# Mutating a minibinder against a bacterial Rieske protein

The target is a bacterial Rieske 2Fe-2S domain-containing protein.

Target sequence: MGKSRENKRKPPREGRTITVGRAESVPVGRGATVKMKDGSEIALFNVGGQFHAIENFCPHKGYPIADSRLYGNIVECEHHGWRFDVRNGECYTKAGCSLERFDVAIEDGWIRITI

Starting minibinder: PPPRRFPAVDDDGDDVVAELMSLFESAEEVREYVRELARFLGLSPRRERRLRRRFLRAWREARRAAQ

In silico complex, binder last:
Amino acid sequence: MGKSRENKRKPPREGRTITVGRAESVPVGRGATVKMKDGSEIALFNVGGQFHAIENFCPHKGYPIADSRLYGNIVECEHHGWRFDVRNGECYTKAGCSLERFDVAIEDGWIRITI
Amino acid sequence: PPPRRFPAVDDDGDDVVAELMSLFESAEEVREYVRELARFLGLSPRRERRLRRRFLRAWREARRAAQ
Repeated sequence: MGKSRENKRKPPREGRTITVGRAESVPVGRGATVKMKDGSEIALFNVGGQFHAIENFCPHKGYPIADSRLYGNIVECEHHGWRFDVRNGECYTKAGCSLERFDVAIEDGWIRITI
Repeated sequence: PPPRRFPAVDDDGDDVVAELMSLFESAEEVREYVRELARFLGLSPRRERRLRRRFLRAWREARRAAQ
């Protein structure tokens, strides 16, 4: 088994906080990708000035969702229209396909994620 | 324009991810970002220099890949 995005879809829970960038760099209504050292990714969304973070991995085919269209708190994967609530990772399209959610805090304008 | 991708660093300044540096338009922007990040994290001058070197290397690589 080689290393692939499918083999590393969820970041390991390490109980640490990482600093990922300036809050001002992610406009309201937009997302951003956070790439981890192990190759896994977190999707970060700015919804009305509040930040939310979930796995950057649509369970359908493994496509990233950070660049997908937001409708309020709902991100829609552009490939097959799967919908997720960015606040908690809940999948509205198929039961049992929720994404892991990560705590996000803003400190002195810096985005901090607990993984 | 491509969405922003952010490198992730822990409180010691480790775990730099190179892929996302193409969004800075100049080396001076990279240096300023690292300086502010190091201040926020309370990094020693040695750790700040190491972080700056890694960020600049990553940024130059990202620029070459985009050319």

All structures and binding changes described here are computed predictions, not laboratory measurements.

## Ala8→Val

Checked in silico, Ala8→Val looks neutral for binding. This binder loop residue rests against the target's Ile18, and valine does the same. The extra methyl groups apparently find nothing new to grip, and the starting design remains the current lead.

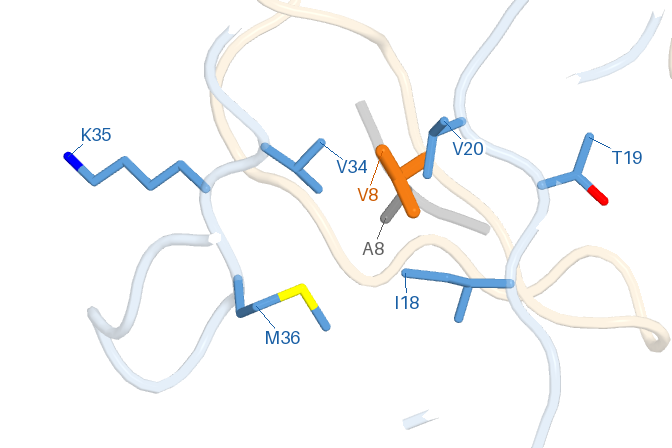
Ala8→Val near target Ile18, Thr19 and Val20, with the old side chain gray, the new one orange and target residues blue. The close-ups each come from a single predicted structure, whose polar contacts are dashed; the text counts only contacts that most of the models share.

## Phe40→Val

With Phe40→Val, the binder is likely much weaker than the current lead. From the binder's first helix, the phenyl ring lies against target Glu107, Asp108, Trp110 and Arg112. Valine yields no reliable model of the complex, perhaps because it is too short to cover that surface.

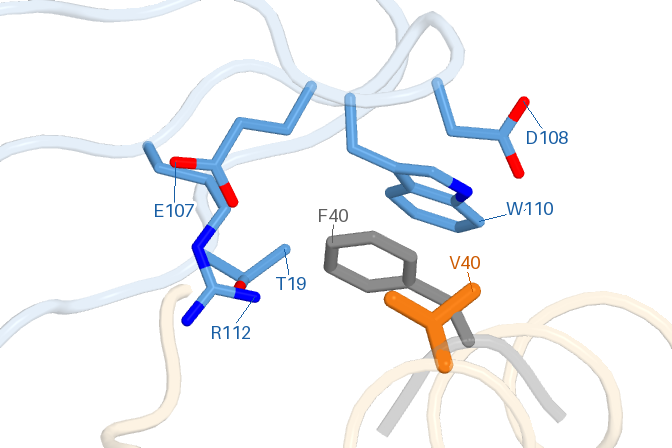
Phe40→Val with target Glu107, Asp108, Trp110 and Arg112.

## Leu37→Phe

Here Leu37→Phe is examined, and predicted binding falls sharply. Leucine, on the same helix, fits against target Thr19 and Trp110. The mutant cannot be placed with confidence, which suggests that this space does not accept a larger, rigid ring.

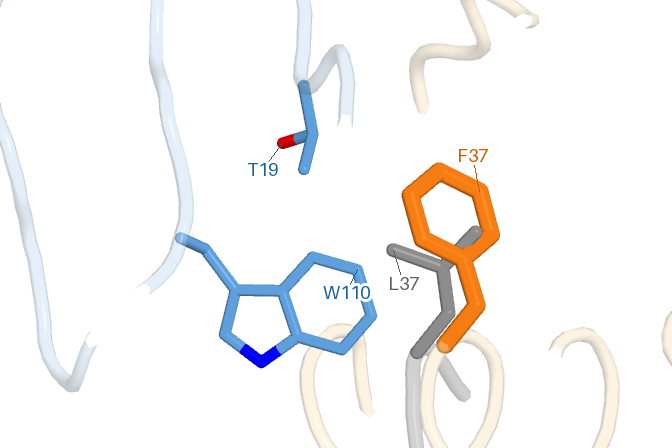
Leu37→Phe with target Thr19 and Trp110.

## Asp10→Gly + Leu37→Phe + Phe40→Tyr

This combination gives a large predicted loss of affinity and no dependable binding arrangement. Loop residue Asp10 only grazes target Arg16 and Thr17, whereas the helix mutations both alter the packing on target Trp110. Phe37 is damaging alone, so the design says little about glycine or tyrosine.

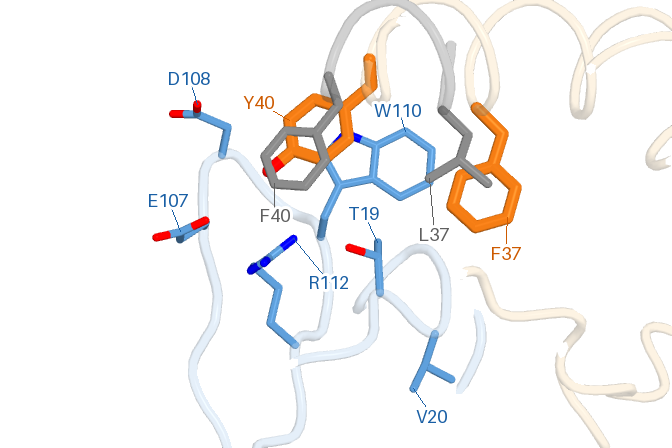
Phe40→Tyr and Leu37→Phe near target Thr19, Trp110 and Arg112.

## Phe6→Leu

According to the model, Phe6→Leu greatly improves recognition of the target. In the binder's first strand, phenylalanine touches target Val20, Ser25, Val26 and Ala32. Leucine gives up Ser25 and Val26 but keeps the others, along with the backbone hydrogen bond to target Thr33, while binder Arg4 now reaches Val26. A smaller, more flexible hydrophobic group probably lets the strand settle better. This design becomes the current lead.

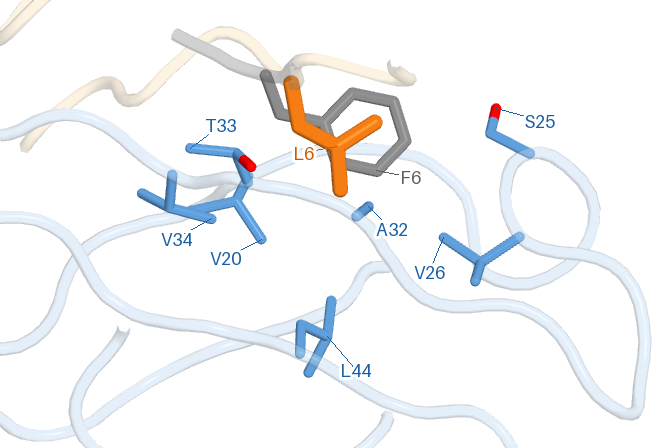
Phe6→Leu with target Val20, Ser25, Val26, Ala32 and Thr33.

## Phe40→Leu

The Phe40→Leu design is expected to bind far less well than the current lead. No convincing complex emerges. Leucine retains hydrophobic character but may be a poor substitute for the broad ring face beside target Trp110 and Arg112.

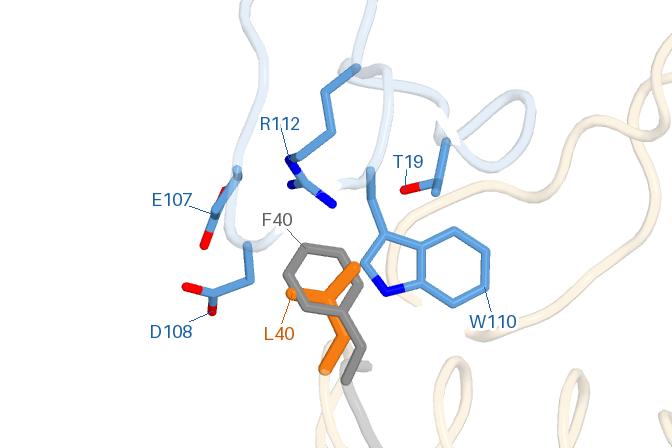
Phe40→Leu with target Glu107, Asp108, Trp110 and Arg112.

## Leu41→Phe

In silico, Leu41→Phe looks like a major setback, leaving the binder's placement uncertain. This helix leucine only brushes target Thr19 and Arg112, so its contacts do not explain the loss. The ring might disturb the binder's own packing.

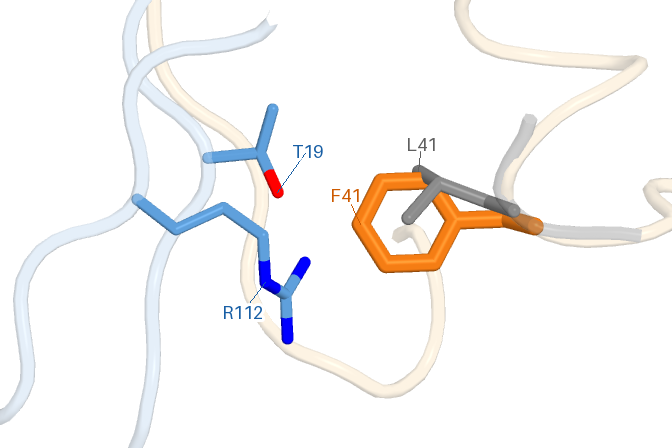
Leu41→Phe with target Thr19 and Arg112.

## Arg4→Lys + Arg5→Phe + Leu41→Arg

These mutations likely make a much poorer binder than the current lead. In the strand, Lys4 gains a salt bridge to target Asp67 but loses arginine's hydrogen bond to target Ser25 and its packing on Ser25, Val26 and Ala32. Phe5 still touches target Thr33 but forfeits a salt bridge to target Glu41. On the helix, Arg41 brings positive charge close to target Arg112. Any of these could contribute.

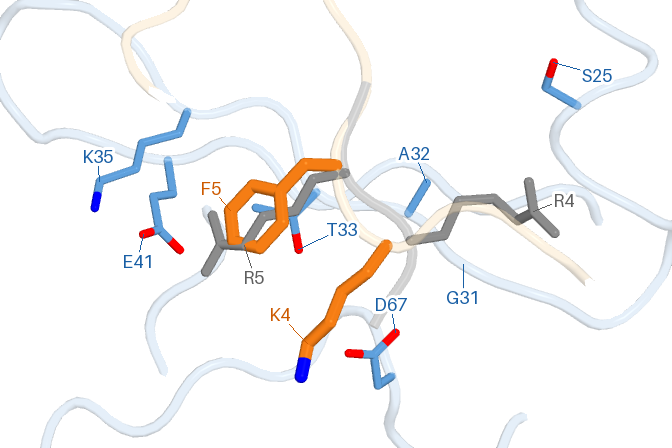
Arg4→Lys and Arg5→Phe near target Ser25, Thr33, Glu41 and Asp67.

## Leu6→Tyr

Next comes Leu6→Tyr, which strongly diminishes predicted binding. Tyrosine lies against target Gly21 and Ser25 instead of Val20 and Ala32, and the backbone bond to target Thr33 disappears. Binder Arg4 also loses its hydrogen bond to target Ser25 and some packing. The bulky, polar-tipped ring seems to pry the strand away, consistent with a site better sized for leucine.

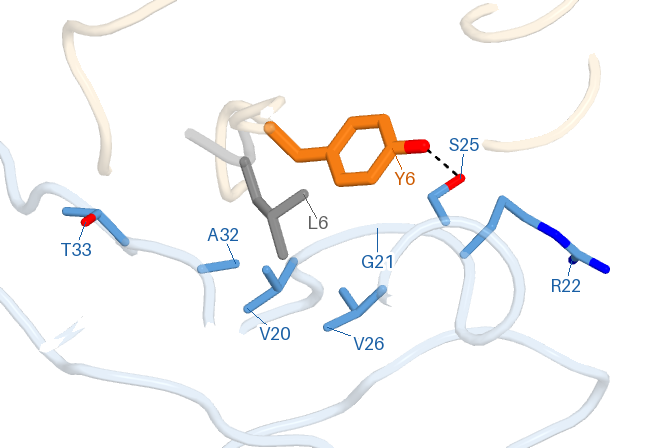
Leu6→Tyr with target Val20, Gly21, Ser25, Ala32 and Thr33.

## Leu37→Phe with Leu6 present

On the current lead, Leu37→Phe brings a steep predicted drop in affinity. Once more, replacing the leucine beside target Thr19 and Trp110 leaves no trustworthy complex. The improved strand apparently cannot offset a poor fit at the helix.

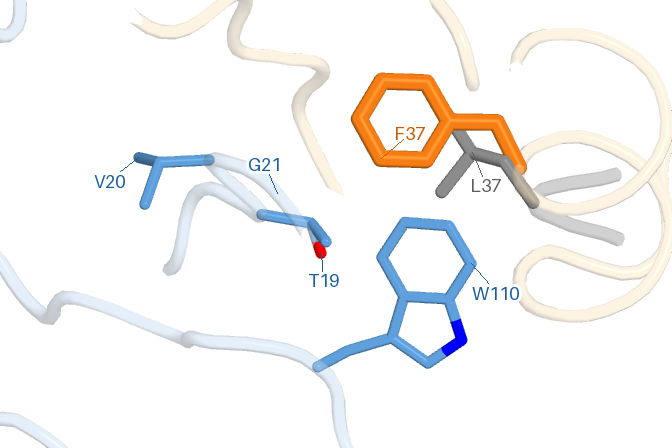
Leu37→Phe with target Thr19, Val20, Gly21 and Trp110.

## Arg4→Ile

The model indicates that Arg4→Ile probably enhances recognition. Isoleucine packs against target Arg30 and Ala32 and preserves the backbone bond to Thr33. Binder Pro2 gains a backbone hydrogen bond to target Arg30, and binder Leu6 reaches target Val34. These gains appear to outweigh losing Arg4's contacts with target Ser25 and Val26 and the salt bridge from binder Arg5 to target Glu41. Isoleucine favors strands, and removing a positive charge near Arg30 may also help. This design becomes the current lead.

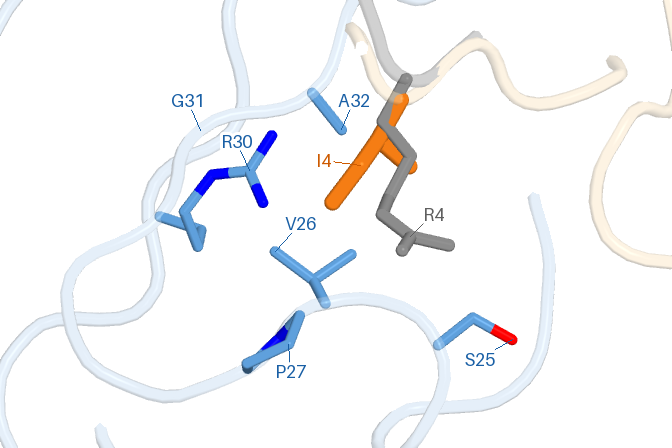
Arg4→Ile with target Ser25, Val26, Arg30 and Ala32.

## Ala18→Val

The Ala18→Val design is expected to bind about as well as the current lead. Neither side chain makes lasting contact with the target from this loop position, so the added bulk presumably goes unused. Alanine stays.

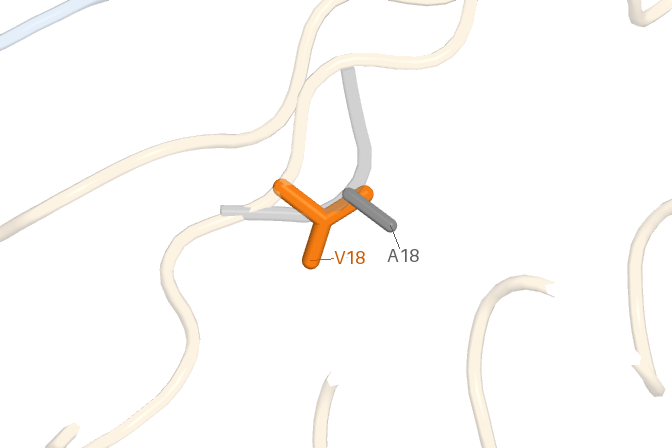
Ala18→Val, with no target residue close enough to be drawn.

## Phe40→Leu with Ile4 and Leu6 present

Tested computationally on this lead, Phe40→Leu looks weaker. This time a complex is resolved: leucine keeps contact with target Trp110 but loses Glu107, Asp108 and Arg112. Binder Glu36 gains a salt bridge to target Arg22, seemingly too little to repay the lost coverage.

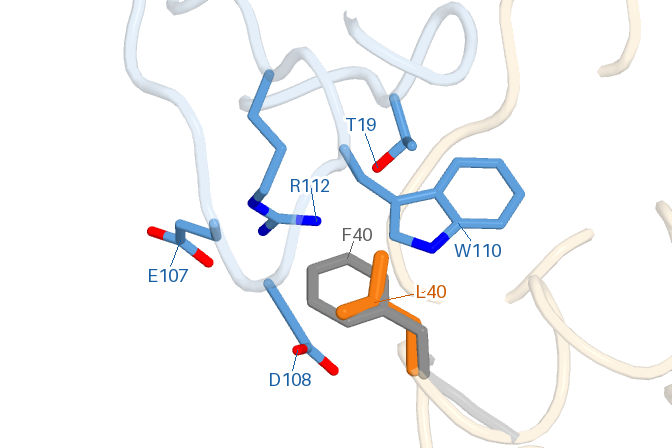
Phe40→Leu with target Thr19, Glu107, Asp108, Trp110 and Arg112.

## Ile4→Tyr + Pro7→Ser + Glu36→Tyr

This design likely binds far more weakly than the current lead, and its position on the target is unresolved. It replaces the isoleucine against target Arg30 and Ala32, a loop proline skimming target Thr19 and Val20, and the helix glutamate against target Trp110. Crowding by either tyrosine or a looser loop is plausible, but the causes cannot be separated.

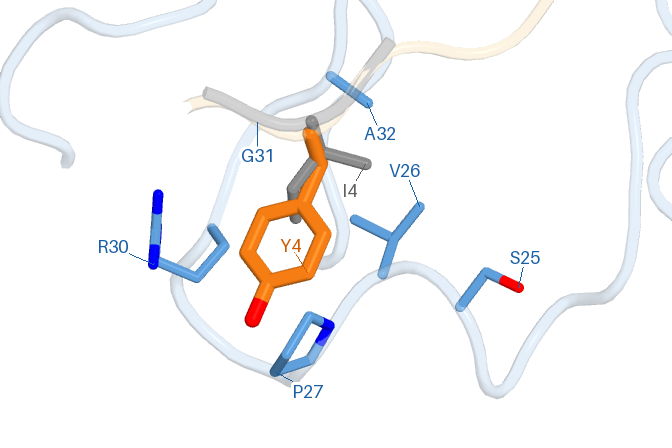
Ile4→Tyr near target Ser25, Val26, Arg30 and Ala32.

## Asp15→Met + Val17→Ser + Glu32→Ala

Examined together, these mutations enhance predicted binding. In the binder's loop, Met15 exchanges aspartate's salt bridges with target Arg16 and Lys37 for a backbone hydrogen bond to Lys37. Ser17 only grazes target Lys35, Met36 and Lys37, where valine packed. Helix position 32 has no persistent target contact before or after.

The notable gains involve neighbors. Binder Val16 packs on target Met36 and pairs its backbone with target Lys37, while binder Ala18 pairs with target Lys35. The loop apparently realigns along the target's backbone, although no single mutation can be credited. All three enter the current lead.

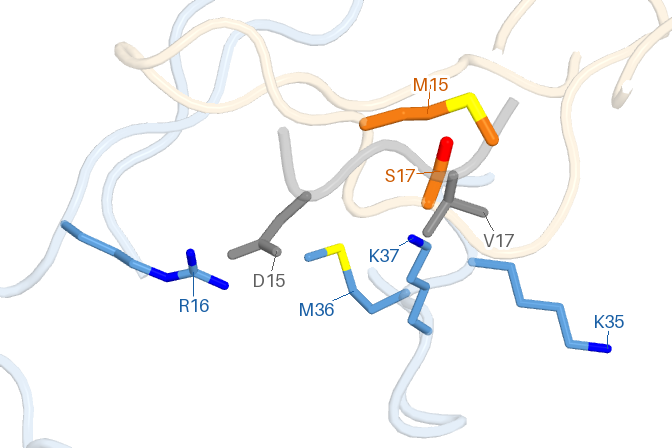
Val17→Ser and Asp15→Met with target Arg16, Lys35, Met36 and Lys37.

## Ala18→Val + Glu36→Asp + Phe40→Leu

Here predicted affinity is roughly level with the current lead. Val18 keeps its backbone bond to target Lys35 and adds packing on Lys37. Asp36 stays against target Trp110 and forms a salt bridge to Arg22. Leu40 retains target Glu107 and Trp110 but loses Thr19, Asp108 and Arg112. The gains may balance the missing ring, so leucine alone is not shown to be harmless. The lead is unchanged.

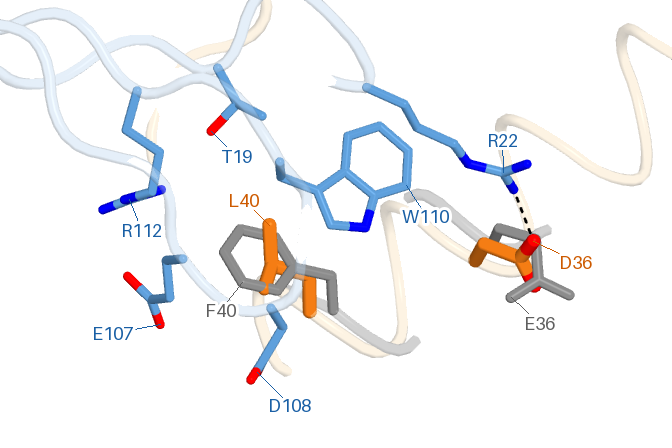
Phe40→Leu and Glu36→Asp near target Arg22, Glu107, Trp110 and Arg112.

## Leu6→Ile + Met15→Glu + Ser17→Trp

By the model's estimate, this combination severely impairs recognition. Ile6 keeps target Val20, Ala32 and Thr33 but loses Val34. Glu15 adds a salt bridge to target Lys37, while Trp17, despite its size, makes only glancing contact. Farther away, binder Tyr33 loses a hydrogen bond to target Gly21, and binder Glu36 leaves target Trp110. The binder may shift as a whole, but which mutation is responsible is unknown.

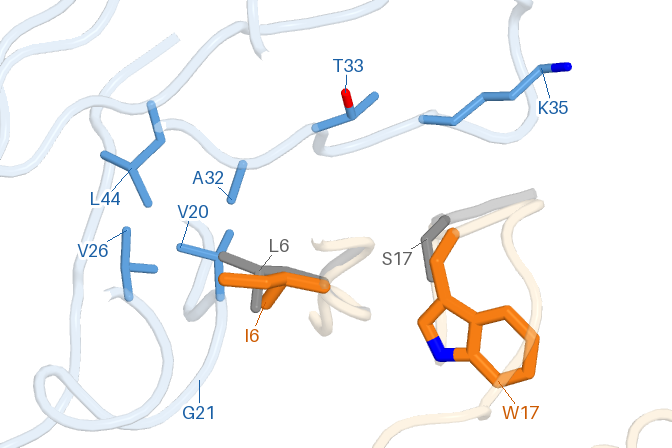
Leu6→Ile and Ser17→Trp near target Val20, Ala32, Thr33 and Lys35.

## The resulting design

The best design carries Arg4→Ile + Phe6→Leu + Asp15→Met + Val17→Ser + Glu32→Ala. It is predicted to bind far better than the starting minibinder, with a confidently modelled interface.

Final sequence: PPPIRLPAVDDDGDMVSAELMSLFESAEEVRAYVRELARFLGLSPRRERRLRRRFLRAWREARRAAQ

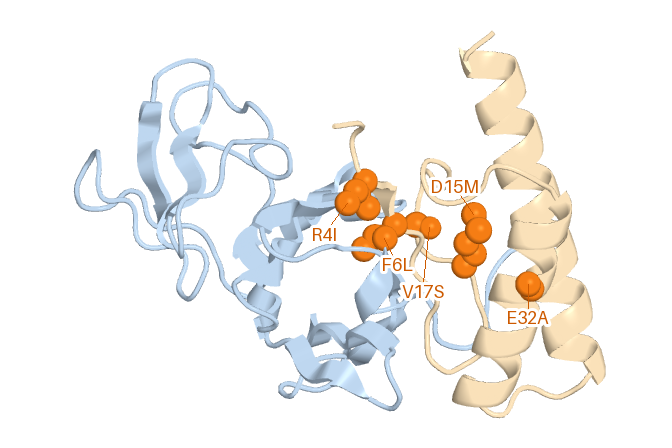
The final complex, with the target pale blue, the binder pale orange and side chains that differ from the start as orange spheres.

## What this target wants from a binder

The predictions favor a binder strand paired with target Thr33 and carrying medium-sized aliphatic side chains: Ile4 against target Arg30 and Ala32, and Leu6 against target Val20, Ala32 and Val34. Aromatic rings at position 6 fare much worse.

In the following loop, the favored design relies on backbone pairing, with binder Val9, Val16 and Ala18 bonded to target Thr19, Lys37 and Lys35, respectively. Binder Asp11 and Glu19 add salt bridges to target Arg112 and Lys35. Enlarging Ala8 or Ala18 to valine brings no predicted benefit, and a new salt bridge does not guarantee one.

On the helix, binder Tyr33, Glu36, Leu37 and Phe40 gather around target Trp110. The predictions favor leucine at 37 and 41 and a broad phenyl ring at 40. They argue against phenylalanine at 37 or 41, and against shrinking Phe40 without compensating contacts.